The surface that the binder covers is one face of a helix together with the strand that lies beside it. The helix offers acidic side chains flanked by amides and a few greasy ones. The strand offers aromatic and aliphatic side chains, and also backbone groups that can hydrogen-bond. The target is a DUF503 domain-containing protein from a Myxococcales bacterium, and the sequence shown may be one domain of it. The binder is a nanobody, a single antibody domain that binds mainly through three variable loops, CDR1, CDR2 and CDR3. All structures here are computed models, and computation, not experiment, also decides whether a change is said to strengthen, weaken or preserve binding.

Target: MFVGVCRVDLGLHDNFSLKGKRSVVKRLIHRCRNRFNLAMNEVADNDNLTHAVIGFSVVGNDRAFVNSCINKIVDFIEIEAEGTLEHFTFEIENY
Starting nanobody: QVQLVESGGGSAQPGGSLRLSCAVSGSISFIKSVGWFRQAPGKQRELVARIIRAGGKINYADSVKGRFTISRDNGWNTVYLQSNSLKPEDSAVYYCNVRVTDASDGRSYLYWGQGTQVTVSS

This is the structural model for those sequences.
């Protein structure tokens, strides 16, 4: 069993309020959950108005398949986020 | 591994122009996006311009629309930023970045250059 875990760093440089940040982050998470079979949440920097840290995980029985899923999810985030993809990292572990 | 080398920075007069270049090399199977960011002292890094290869979408910061143009060569080996009608508020360190699929492991990565200084006299 393979589990992929990804951390995504988004820049939100046009945002002025925590309410605005929460709305941007919620919309992205809901769009991702509707499109992909994943677990996804904001996981750090919750009080930072201009930056969001989003974590997600995927599970599969094949390492290459999990890698492909992560790549597709990151591609979708880059296109759909109301902000800028600034960094991401991921690991795929066998359990 | 992927290397990014920025060039073309320097000093300019208000209303002047600079052309920034970013040479991209290394173990790349596919370029997914290219972009320019900038950071002035005491400010957060901000997007200047980005090309997303899928769909050909180009994004600009509102502060540079109509003045700056992002482009690239046909092979995606060099990314450019043509910076016209420069203002003192454009003074910053300019960073290129690229998102790629690495040829060696098939994984996606986002790489940043070391930055090049642009200074517009006030």
């Amino acid at each position: 069993m393979f589990v992929g875990v990804c951390r995504v760093d988004l820049g939100l440089h046009d945002n002025f309020s925590l309410k605005g940040k929460r709305s941007v982050v919620k919309r992205l998470i809901h769009r991702c959950r509707n499109r992909f079979n994943l677990a996804m949440n904001e996981v750090a920097d919750n009080d930072n108005l201009t930056h969001a840290v989003i974590g997600f995980s995927v599970v599969g029985n094949d390492r290459a398949f999990v890698n492909s899923c992560i790549n597709k999810i990151v591609d979708f985030i880059e296109i759909e986020a109301e902000g800028t993809l600034e960094h991401f990292t991921f690991e795929i572990e066998n359990y | 591994q992927v290397q990014l080398v920025e060039s073309g920075g320097g000093s300019a007069q208000p209303g002047g122009s600079l052309r920034l270049s970013c040479a991209v090399s290394g173990s790349i199977s596919f370029i997914k996006s290219v972009g320019w960011f900038r950071q002035a002292p005491g400010k957060q890094r901000e997007l200047v311009a980005r090309i997303i290869r899928a769909g050909g979408k180009i994004n600009y910061a509102d502060s540079v629309k109509g003045r700056f143009t992002i482009s690239r060569d046909n092979g995606w080996n060099t990314v450019y930023l043509q910076s016209n009608s420069l203002k003192p508020e454009d003074s910053a360190v300019y960073y290129c970045n690229v998102r790629v699929t690495d040829a060696s492991d098939g994984r996606s990565y986002l790489y940043w250059g070391q930055g090049t200084q642009v200074t517009v006299s006030s």

Residues are numbered sequentially along each chain as shown, not by an antibody numbering scheme. In the starting model, Lys32 (CDR1), Arg50 (CDR2) and Arg99 (CDR3) of the binder form salt bridges with the target's helix acids, Asp75 and Glu78, and Ser33 (CDR1) hydrogen-bonds to Glu78. Further along CDR3, Arg107, Ser108 and Leu110 lie against the target's strand between Leu85 and Phe90. The framework residues Phe37, Gln44, Leu47 and Trp112 add contacts at Thr50, Thr84 and Glu86. In each round a swap is tried on the reference, which is the best design so far.

Round 1 makes the swap Arg107→Val in CDR3, and the variant is predicted to bind far worse. In the reference, the Arg107 side chain hydrogen-bonds to the backbone of the target's Phe90 and rests against that residue. With Val107 the model no longer places this part of the interface with confidence. Valine is short and has no polar group in its side chain, so it cannot replace the hydrogen bond, which probably matters here. The reference keeps Arg107.

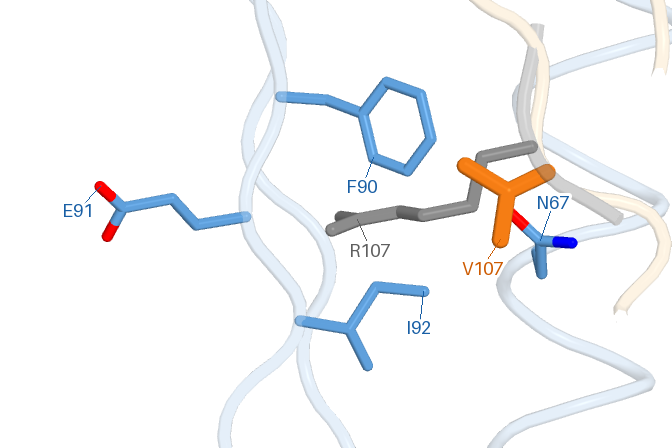
Arg107→Val, with the old side chain in gray, the new one in orange and the target's Asn67, Phe90, Glu91 and Ile92 in blue. The close-ups each come from a single predicted structure, whose polar contacts are dashed; the discussion ignores those that don't recur across predictions.

Round 2 turns to the CDR3 neighbour with the swap Tyr109→Ile; predicted binding is unchanged. Tyr109 only grazes the target's Phe88, and Ile109 does the same. With so little contact at stake, it is reasonable that replacing an aromatic side chain with an aliphatic one costs nothing measurable in the prediction. The reference stays as it is, with Tyr109.

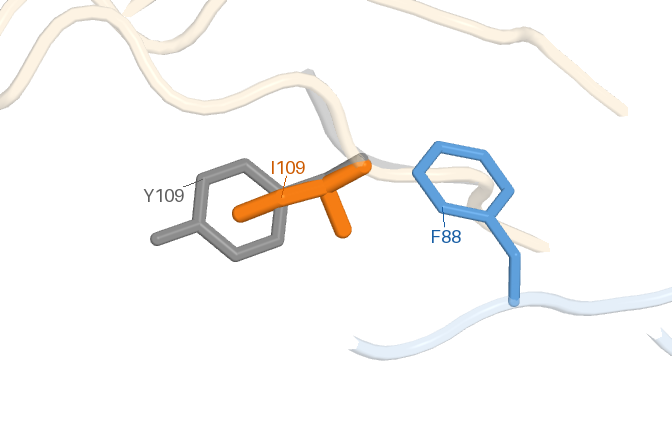
Tyr109→Ile beside the target's Phe88.

In round 3 the swap is Ser108→Ile, also in CDR3, and predicted binding is greatly reduced. Ser108 is a small residue lying against the target's Phe88. Once isoleucine takes its place, the model gives no dependable position for the side chain. A greasy residue might seem welcome next to a phenylalanine, but isoleucine is much bulkier than serine, and the likely problem is room. Ser108 remains in the reference.

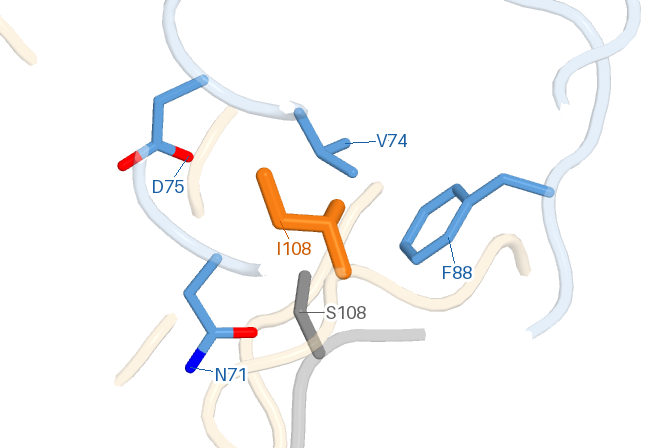
Ser108→Ile laid onto the earlier design's pose, with the target's Asn71, Val74, Asp75 and Phe88.

Round 4 tests Arg107→Asp, which is predicted to bind worse, though the drop is not among the large ones. Asp107 still lies against the target's Phe90 and picks up a hydrogen bond to Asn67. The hydrogen bond to the backbone of Phe90 disappears, however, and so does the one that the backbone of the binder's Gly106 makes to Asn67. The new polar contact apparently does not make up for what the longer arginine supplies. Arg107 is retained.

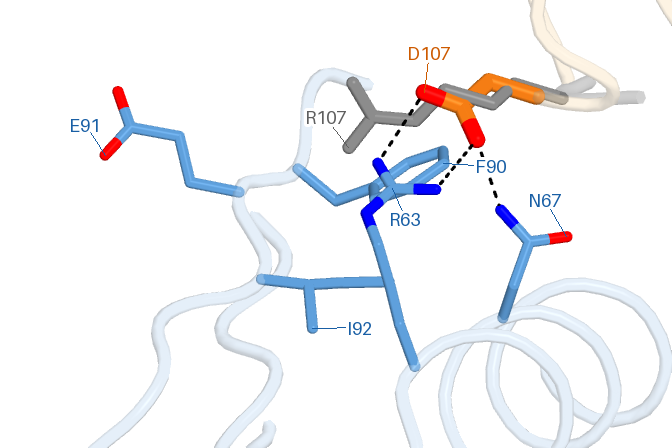
Arg107→Asp, with the target's Arg63, Asn67, Phe90, Glu91 and Ile92.

The swap in round 5 is Arg107→Gly, and predicted binding is much reduced. Glycine has no side chain to reach the target, so both the hydrogen bond to the backbone of Phe90 and the packing against that residue go. What remains is a faint touch on Asn67 and Phe90. The simplest inference is that the arginine side chain itself does useful work at this position. The reference is unaltered.

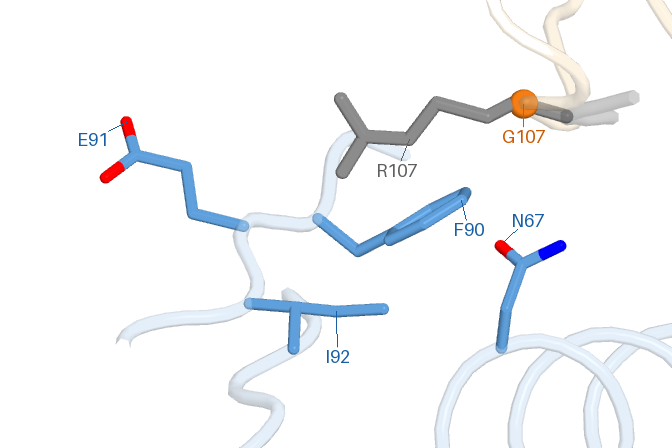
Arg107→Gly, with the target's Asn67, Phe90, Glu91 and Ile92.

Round 6 moves to CDR1 with the swap Ser33→Arg, and predicted binding is improved. Ser33 makes a single hydrogen bond to the target's Glu78. Arg33 forms a salt bridge with the same glutamate, packs along it, and also hydrogen-bonds to the backbone of Leu85. In exchange, the binder's Ile52 no longer packs on Ile79. A long, positively charged side chain facing an acid is a natural match, and this probably outweighs the lost greasy contact. Arg33 is carried forward, and the design containing it becomes the reference.

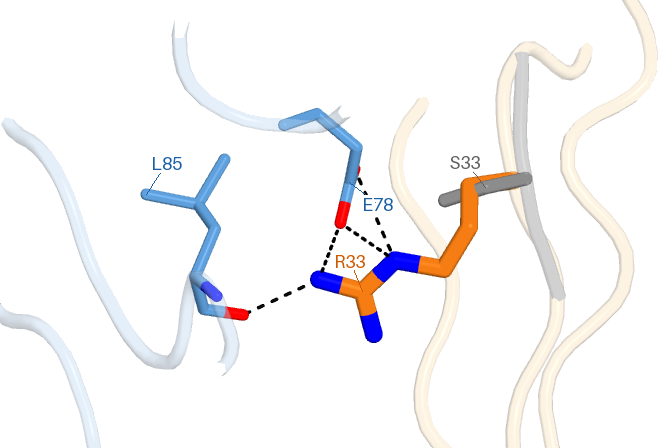
Ser33→Arg, with the target's Glu78 and Leu85.

Round 7 returns to CDR3, now with Arg33 in place, for the swap Arg107→Pro; the variant is predicted to bind far worse. Pro107 still packs on the target's Phe90 but has no side-chain group to hydrogen-bond to its backbone. Changes reach well beyond the site: Arg33 loses its bond to the backbone of Leu85, Leu47 its packing on Thr84, and Arg50 its salt bridge with Glu78, while Ile52 regains Ile79. Packing on Phe90 is evidently not enough by itself, and proline's rigidity may disturb the loop. Arg107 stays.

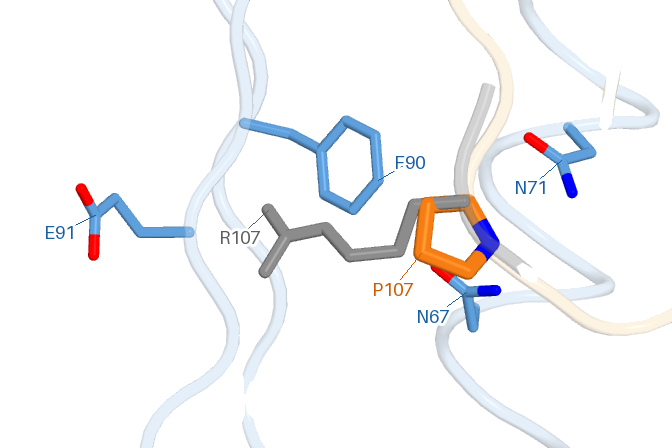
Arg107→Pro, with the target's Asn67, Asn71, Phe90 and Glu91.

Round 8 makes the swap Ile52→Arg in CDR2, and predicted binding falls sharply. In the reference, Ile52 packs on the target's Glu78. An arginine might be expected to pair with that acid, yet the model cannot settle on a placement for it. Arg33 and Arg50 already form salt bridges with Glu78, so a third positive charge may be repelled by its neighbours more than it is drawn to the target. Ile52 is kept.

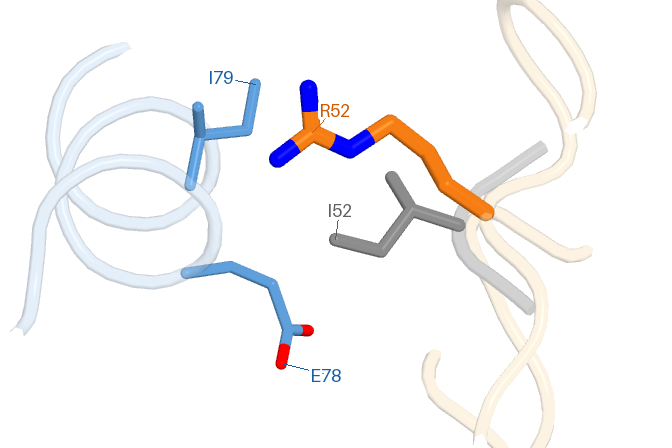
Ile52→Arg laid onto the earlier design's pose, with the target's Glu78 and Ile79.

In round 9 the swap is Arg33→Tyr in CDR1, and the variant is predicted to bind far worse. Arg33 holds Glu78 through a salt bridge and packing, and also hydrogen-bonds to the backbone of Leu85. Tyr33 has no reliable modelled position. Tyrosine is large and can hydrogen-bond, but it carries no positive charge to set against the glutamate, which is the likeliest shortfall. The reference keeps Arg33.

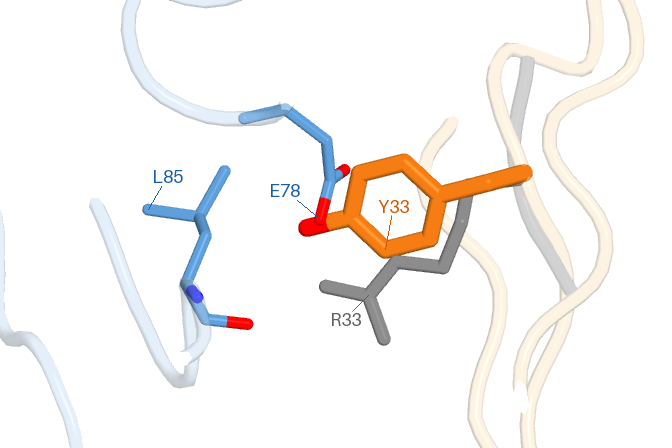
Arg33→Tyr laid onto the earlier design's pose, with the target's Glu78 and Leu85.

Round 10 tries Tyr109→Pro in CDR3; predicted binding is strongly reduced. Viewed locally, the swap looks favourable, because Pro109 packs on the target's Phe88 where Tyr109 merely brushes it. But the whole binder shifts in the model. Arg45 gains a salt bridge with Glu86, while Arg33 loses its bond to the backbone of Leu85, Leu47 leaves Thr84 and Ile52 leaves Glu78. Proline restricts the backbone, and a change in the loop's shape is a plausible cause. Tyr109 remains.

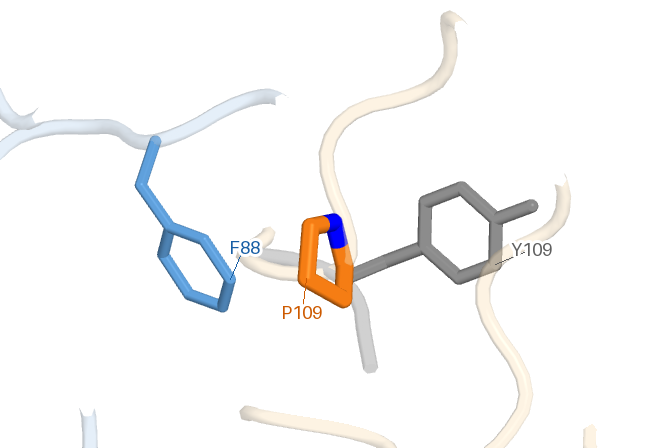
Tyr109→Pro beside the target's Phe88.

The swap in round 11 is Tyr109→Phe, and it is predicted to bind worse, by a plain but not a large margin. Here the contacts offer no explanation: phenylalanine grazes the target's Phe88 just as tyrosine does, and nothing else is seen to change. Loss of the hydroxyl is a tempting reason, but isoleucine also lacks one and was predicted to do no harm in the starting design. The cause is best left open. The reference still has Tyr109.

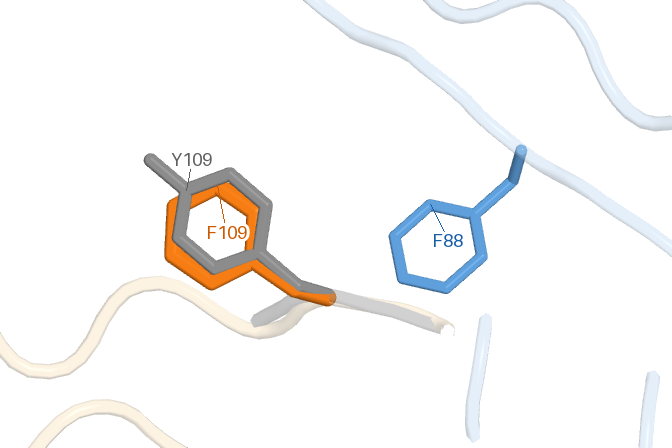
Tyr109→Phe beside the target's Phe88.

Round 12 makes the swap Ile52→Asp in CDR2, and predicted binding is improved. This is surprising at first sight, since Asp52 has no lasting contact with the target and sits in a region facing acids. The changes appear around it. Arg33 now bridges Asp75 as well as Glu78 and packs on Ile79, and the backbone of Arg45 hydrogen-bonds to Thr84. Against that, Arg33 gives up the backbone of Leu85, Leu47 its packing on Thr84, and Arg50 its salt bridge with Glu78. A negative charge among the binder's arginines may help to arrange them, although the contacts do not prove it. Asp52 joins Arg33 in the new reference.

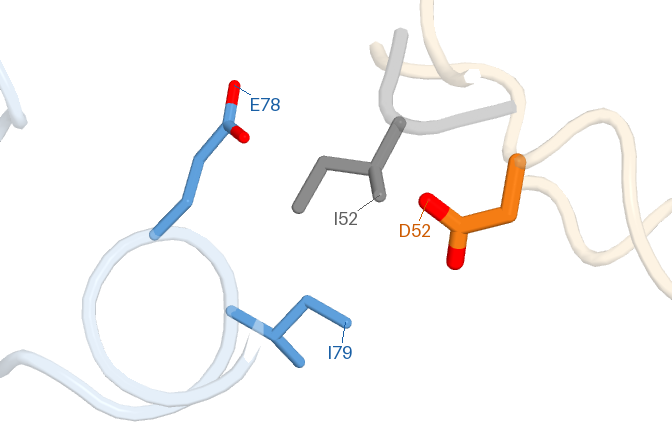
Ile52→Asp, with the target's Glu78 and Ile79.

Round 13 repeats the swap Arg33→Tyr, this time with Asp52 present, and predicted binding is greatly reduced. Tyr33 now has a modelled position, where it packs on Glu78 and hydrogen-bonds to it. Both salt bridges, to Asp75 and Glu78, are gone, as is the packing on Ile79, and the binder's Arg99 no longer packs on Glu78. A neutral hydrogen bond seems a poor substitute for a positive charge shared between two acids. Arg33 is retained.

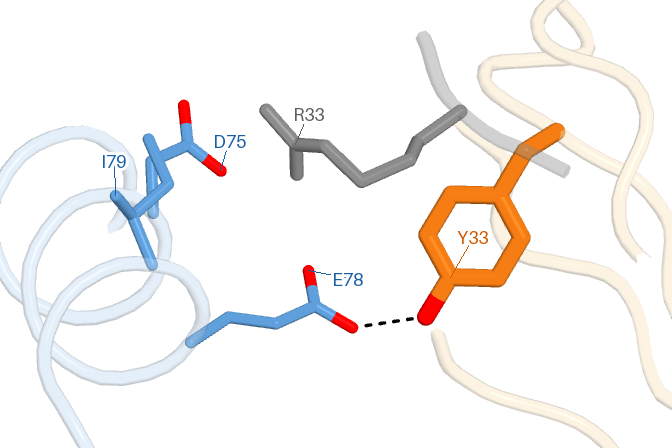
Arg33→Tyr, with the target's Asp75, Glu78 and Ile79.

Round 14 concerns the neighbouring CDR1 position, with the swap Lys32→His; the variant is predicted to bind far worse. Lys32 forms a salt bridge with the target's Asp75. His32 is not placed with any confidence. Histidine is shorter than lysine and mostly uncharged at neutral pH, so it is likely to be a weaker partner for the aspartate. Lys32 stays in the reference.

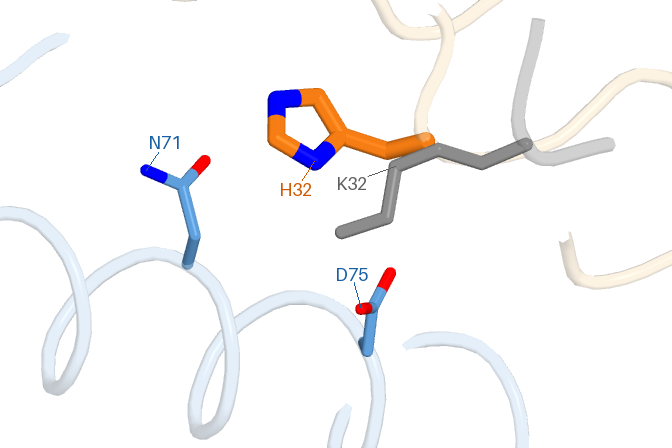
Lys32→His, with the target's Asn71 and Asp75.

In round 15 the swap is Arg99→Asn in CDR3, and predicted binding drops by a large amount. Arg99 touches much of the site: it forms salt bridges with Asp75 and Glu78 and packs on both Glu78 and Phe88. For Asn99 the model finds no trustworthy arrangement. Asparagine is polar but short and neutral, so it can offer neither the charge nor the reach, and that probably accounts for the loss. The reference keeps Arg99.

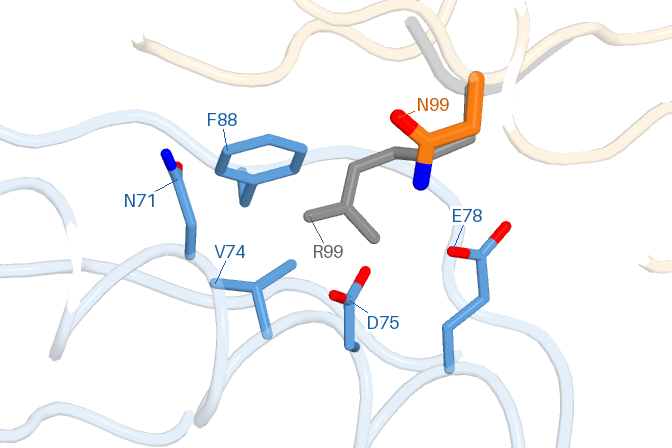
Arg99→Asn laid onto the earlier design's pose, with the target's Asn71, Val74, Asp75, Glu78 and Phe88.

Round 16 tests Leu110→Phe near the end of CDR3, and it is predicted to bind far worse. Leu110 packs on Leu85 and Phe88 of the target's strand. Phe110 is also greasy, yet its position in the model is uncertain. As both side chains are hydrophobic, the difference more likely lies in size and shape, with the larger aromatic ring fitting less well. Leu110 remains.

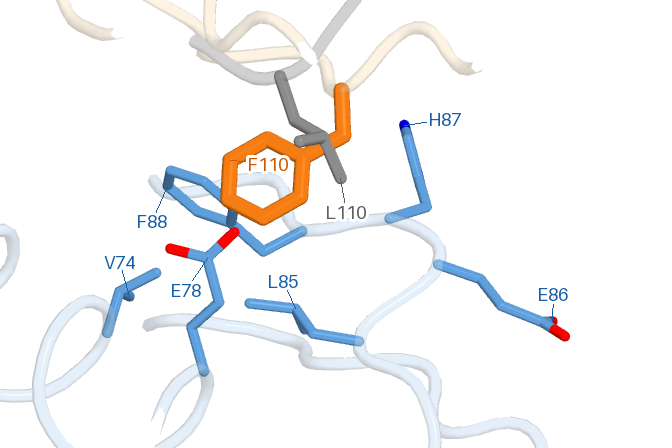
Leu110→Phe, with the target's Val74, Glu78, Leu85, Glu86, His87 and Phe88.

Round 17 goes back to the small CDR3 residue with the swap Ser108→Met, and predicted binding is much reduced. In the current reference Ser108 lies only lightly against the target's Asn71, Phe88 and Phe90. Met108 cannot be positioned reliably. Methionine is flexible as well as greasy, but it is still far longer than serine, which again points to limited space. Ser108 is kept.

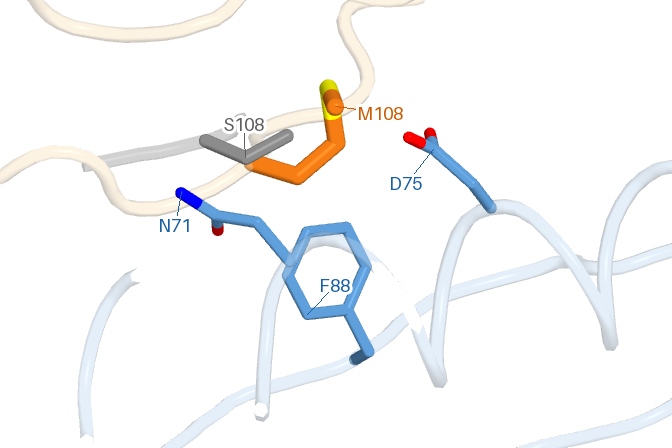
Ser108→Met laid onto the earlier design's pose, with the target's Asn71, Asp75 and Phe88.

Round 18 makes the swap Arg33→Ser, restoring the starting residue while Asp52 stays, and the variant is predicted to bind far worse. Arg33's salt bridges with Asp75 and Glu78 and its packing on Glu78 and Ile79 have no counterpart, because Ser33 has no clear modelled placement. Serine did hydrogen-bond to Glu78 in the starting design, when residue 52 was isoleucine. The benefit of Asp52 may therefore depend on having Arg33 beside it. The reference is unchanged.

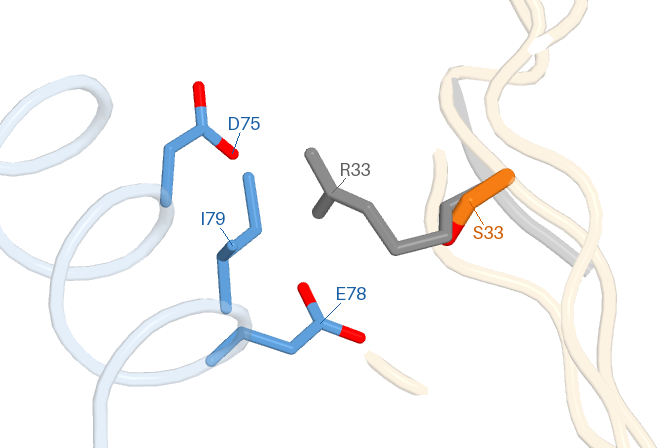
Arg33→Ser laid onto the earlier design's pose, with the target's Asp75, Glu78 and Ile79.

Round 19 tries Ser108→Asn in CDR3; predicted binding is strongly reduced. Ser108 has only its light contacts with Asn71, Phe88 and Phe90, and Asn108 gets no secure position in their place. Asparagine is polar, as serine is, so a loss of polarity cannot be the explanation. Its greater size is the more likely one, in keeping with isoleucine and methionine at the same position. Ser108 stays.

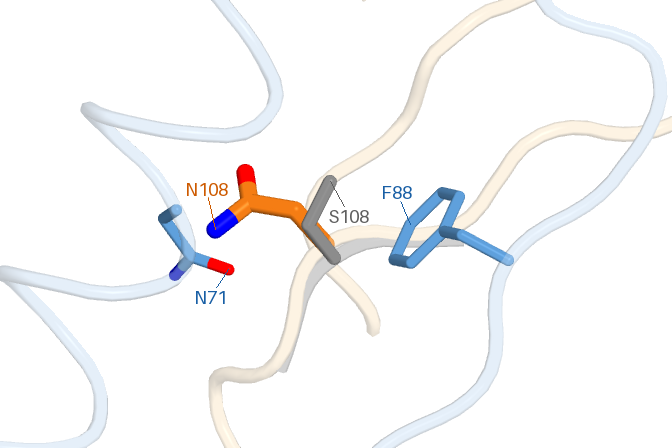
Ser108→Asn laid onto the earlier design's pose, with the target's Asn71 and Phe88.

The best design overall is the reference as it now stands, which differs from the starting nanobody by Ser33→Arg and Ile52→Asp and is predicted to bind better than it: QVQLVESGGGSAQPGGSLRLSCAVSGSISFIKRVGWFRQAPGKQRELVARIDRAGGKINYADSVKGRFTISRDNGWNTVYLQSNSLKPEDSAVYYCNVRVTDASDGRSYLYWGQGTQVTVSS

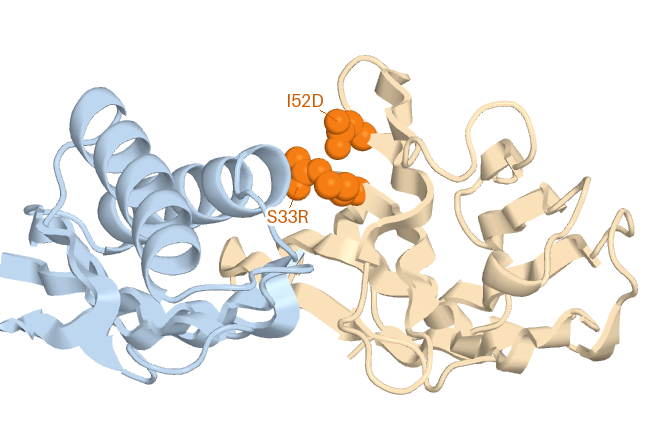
The whole complex, with the target in pale blue, the binder in pale orange, and Arg33 and Asp52 as orange spheres.

Taken together, the predictions favor a binder that brings positive charge to the target's helix and a close, well-shaped CDR3 to its strand. The interface is modelled with only moderate confidence, so these lessons are working guides. Facing Asp75 and Glu78, they favor lysine at 32 and arginine at 33 and 99; the shorter or neutral side chains tried there all do far worse against the reference of their round. More positive charge is not always better, since arginine at 52 is predicted to be harmful. Aspartate suits 52 when Arg33 is present, possibly by organizing the arginines around it.

Along the strand, position 107 calls for arginine, whose side chain reaches the backbone of Phe90; valine, aspartate, glycine and proline are all predicted to be worse. Position 108 favors a small residue, and serine outperforms every larger one tried. Position 110 favors leucine, which packs on Leu85 and Phe88, over phenylalanine. Position 109 is less clear: tyrosine and isoleucine look equivalent in the starting design, phenylalanine is worse for no visible reason, and proline is best avoided. Phe37, Gln44, Arg45, Gly106 and Trp112 also contact the target in the best model, but no swap tests them, so keeping them is a cautious choice and not a demonstrated need.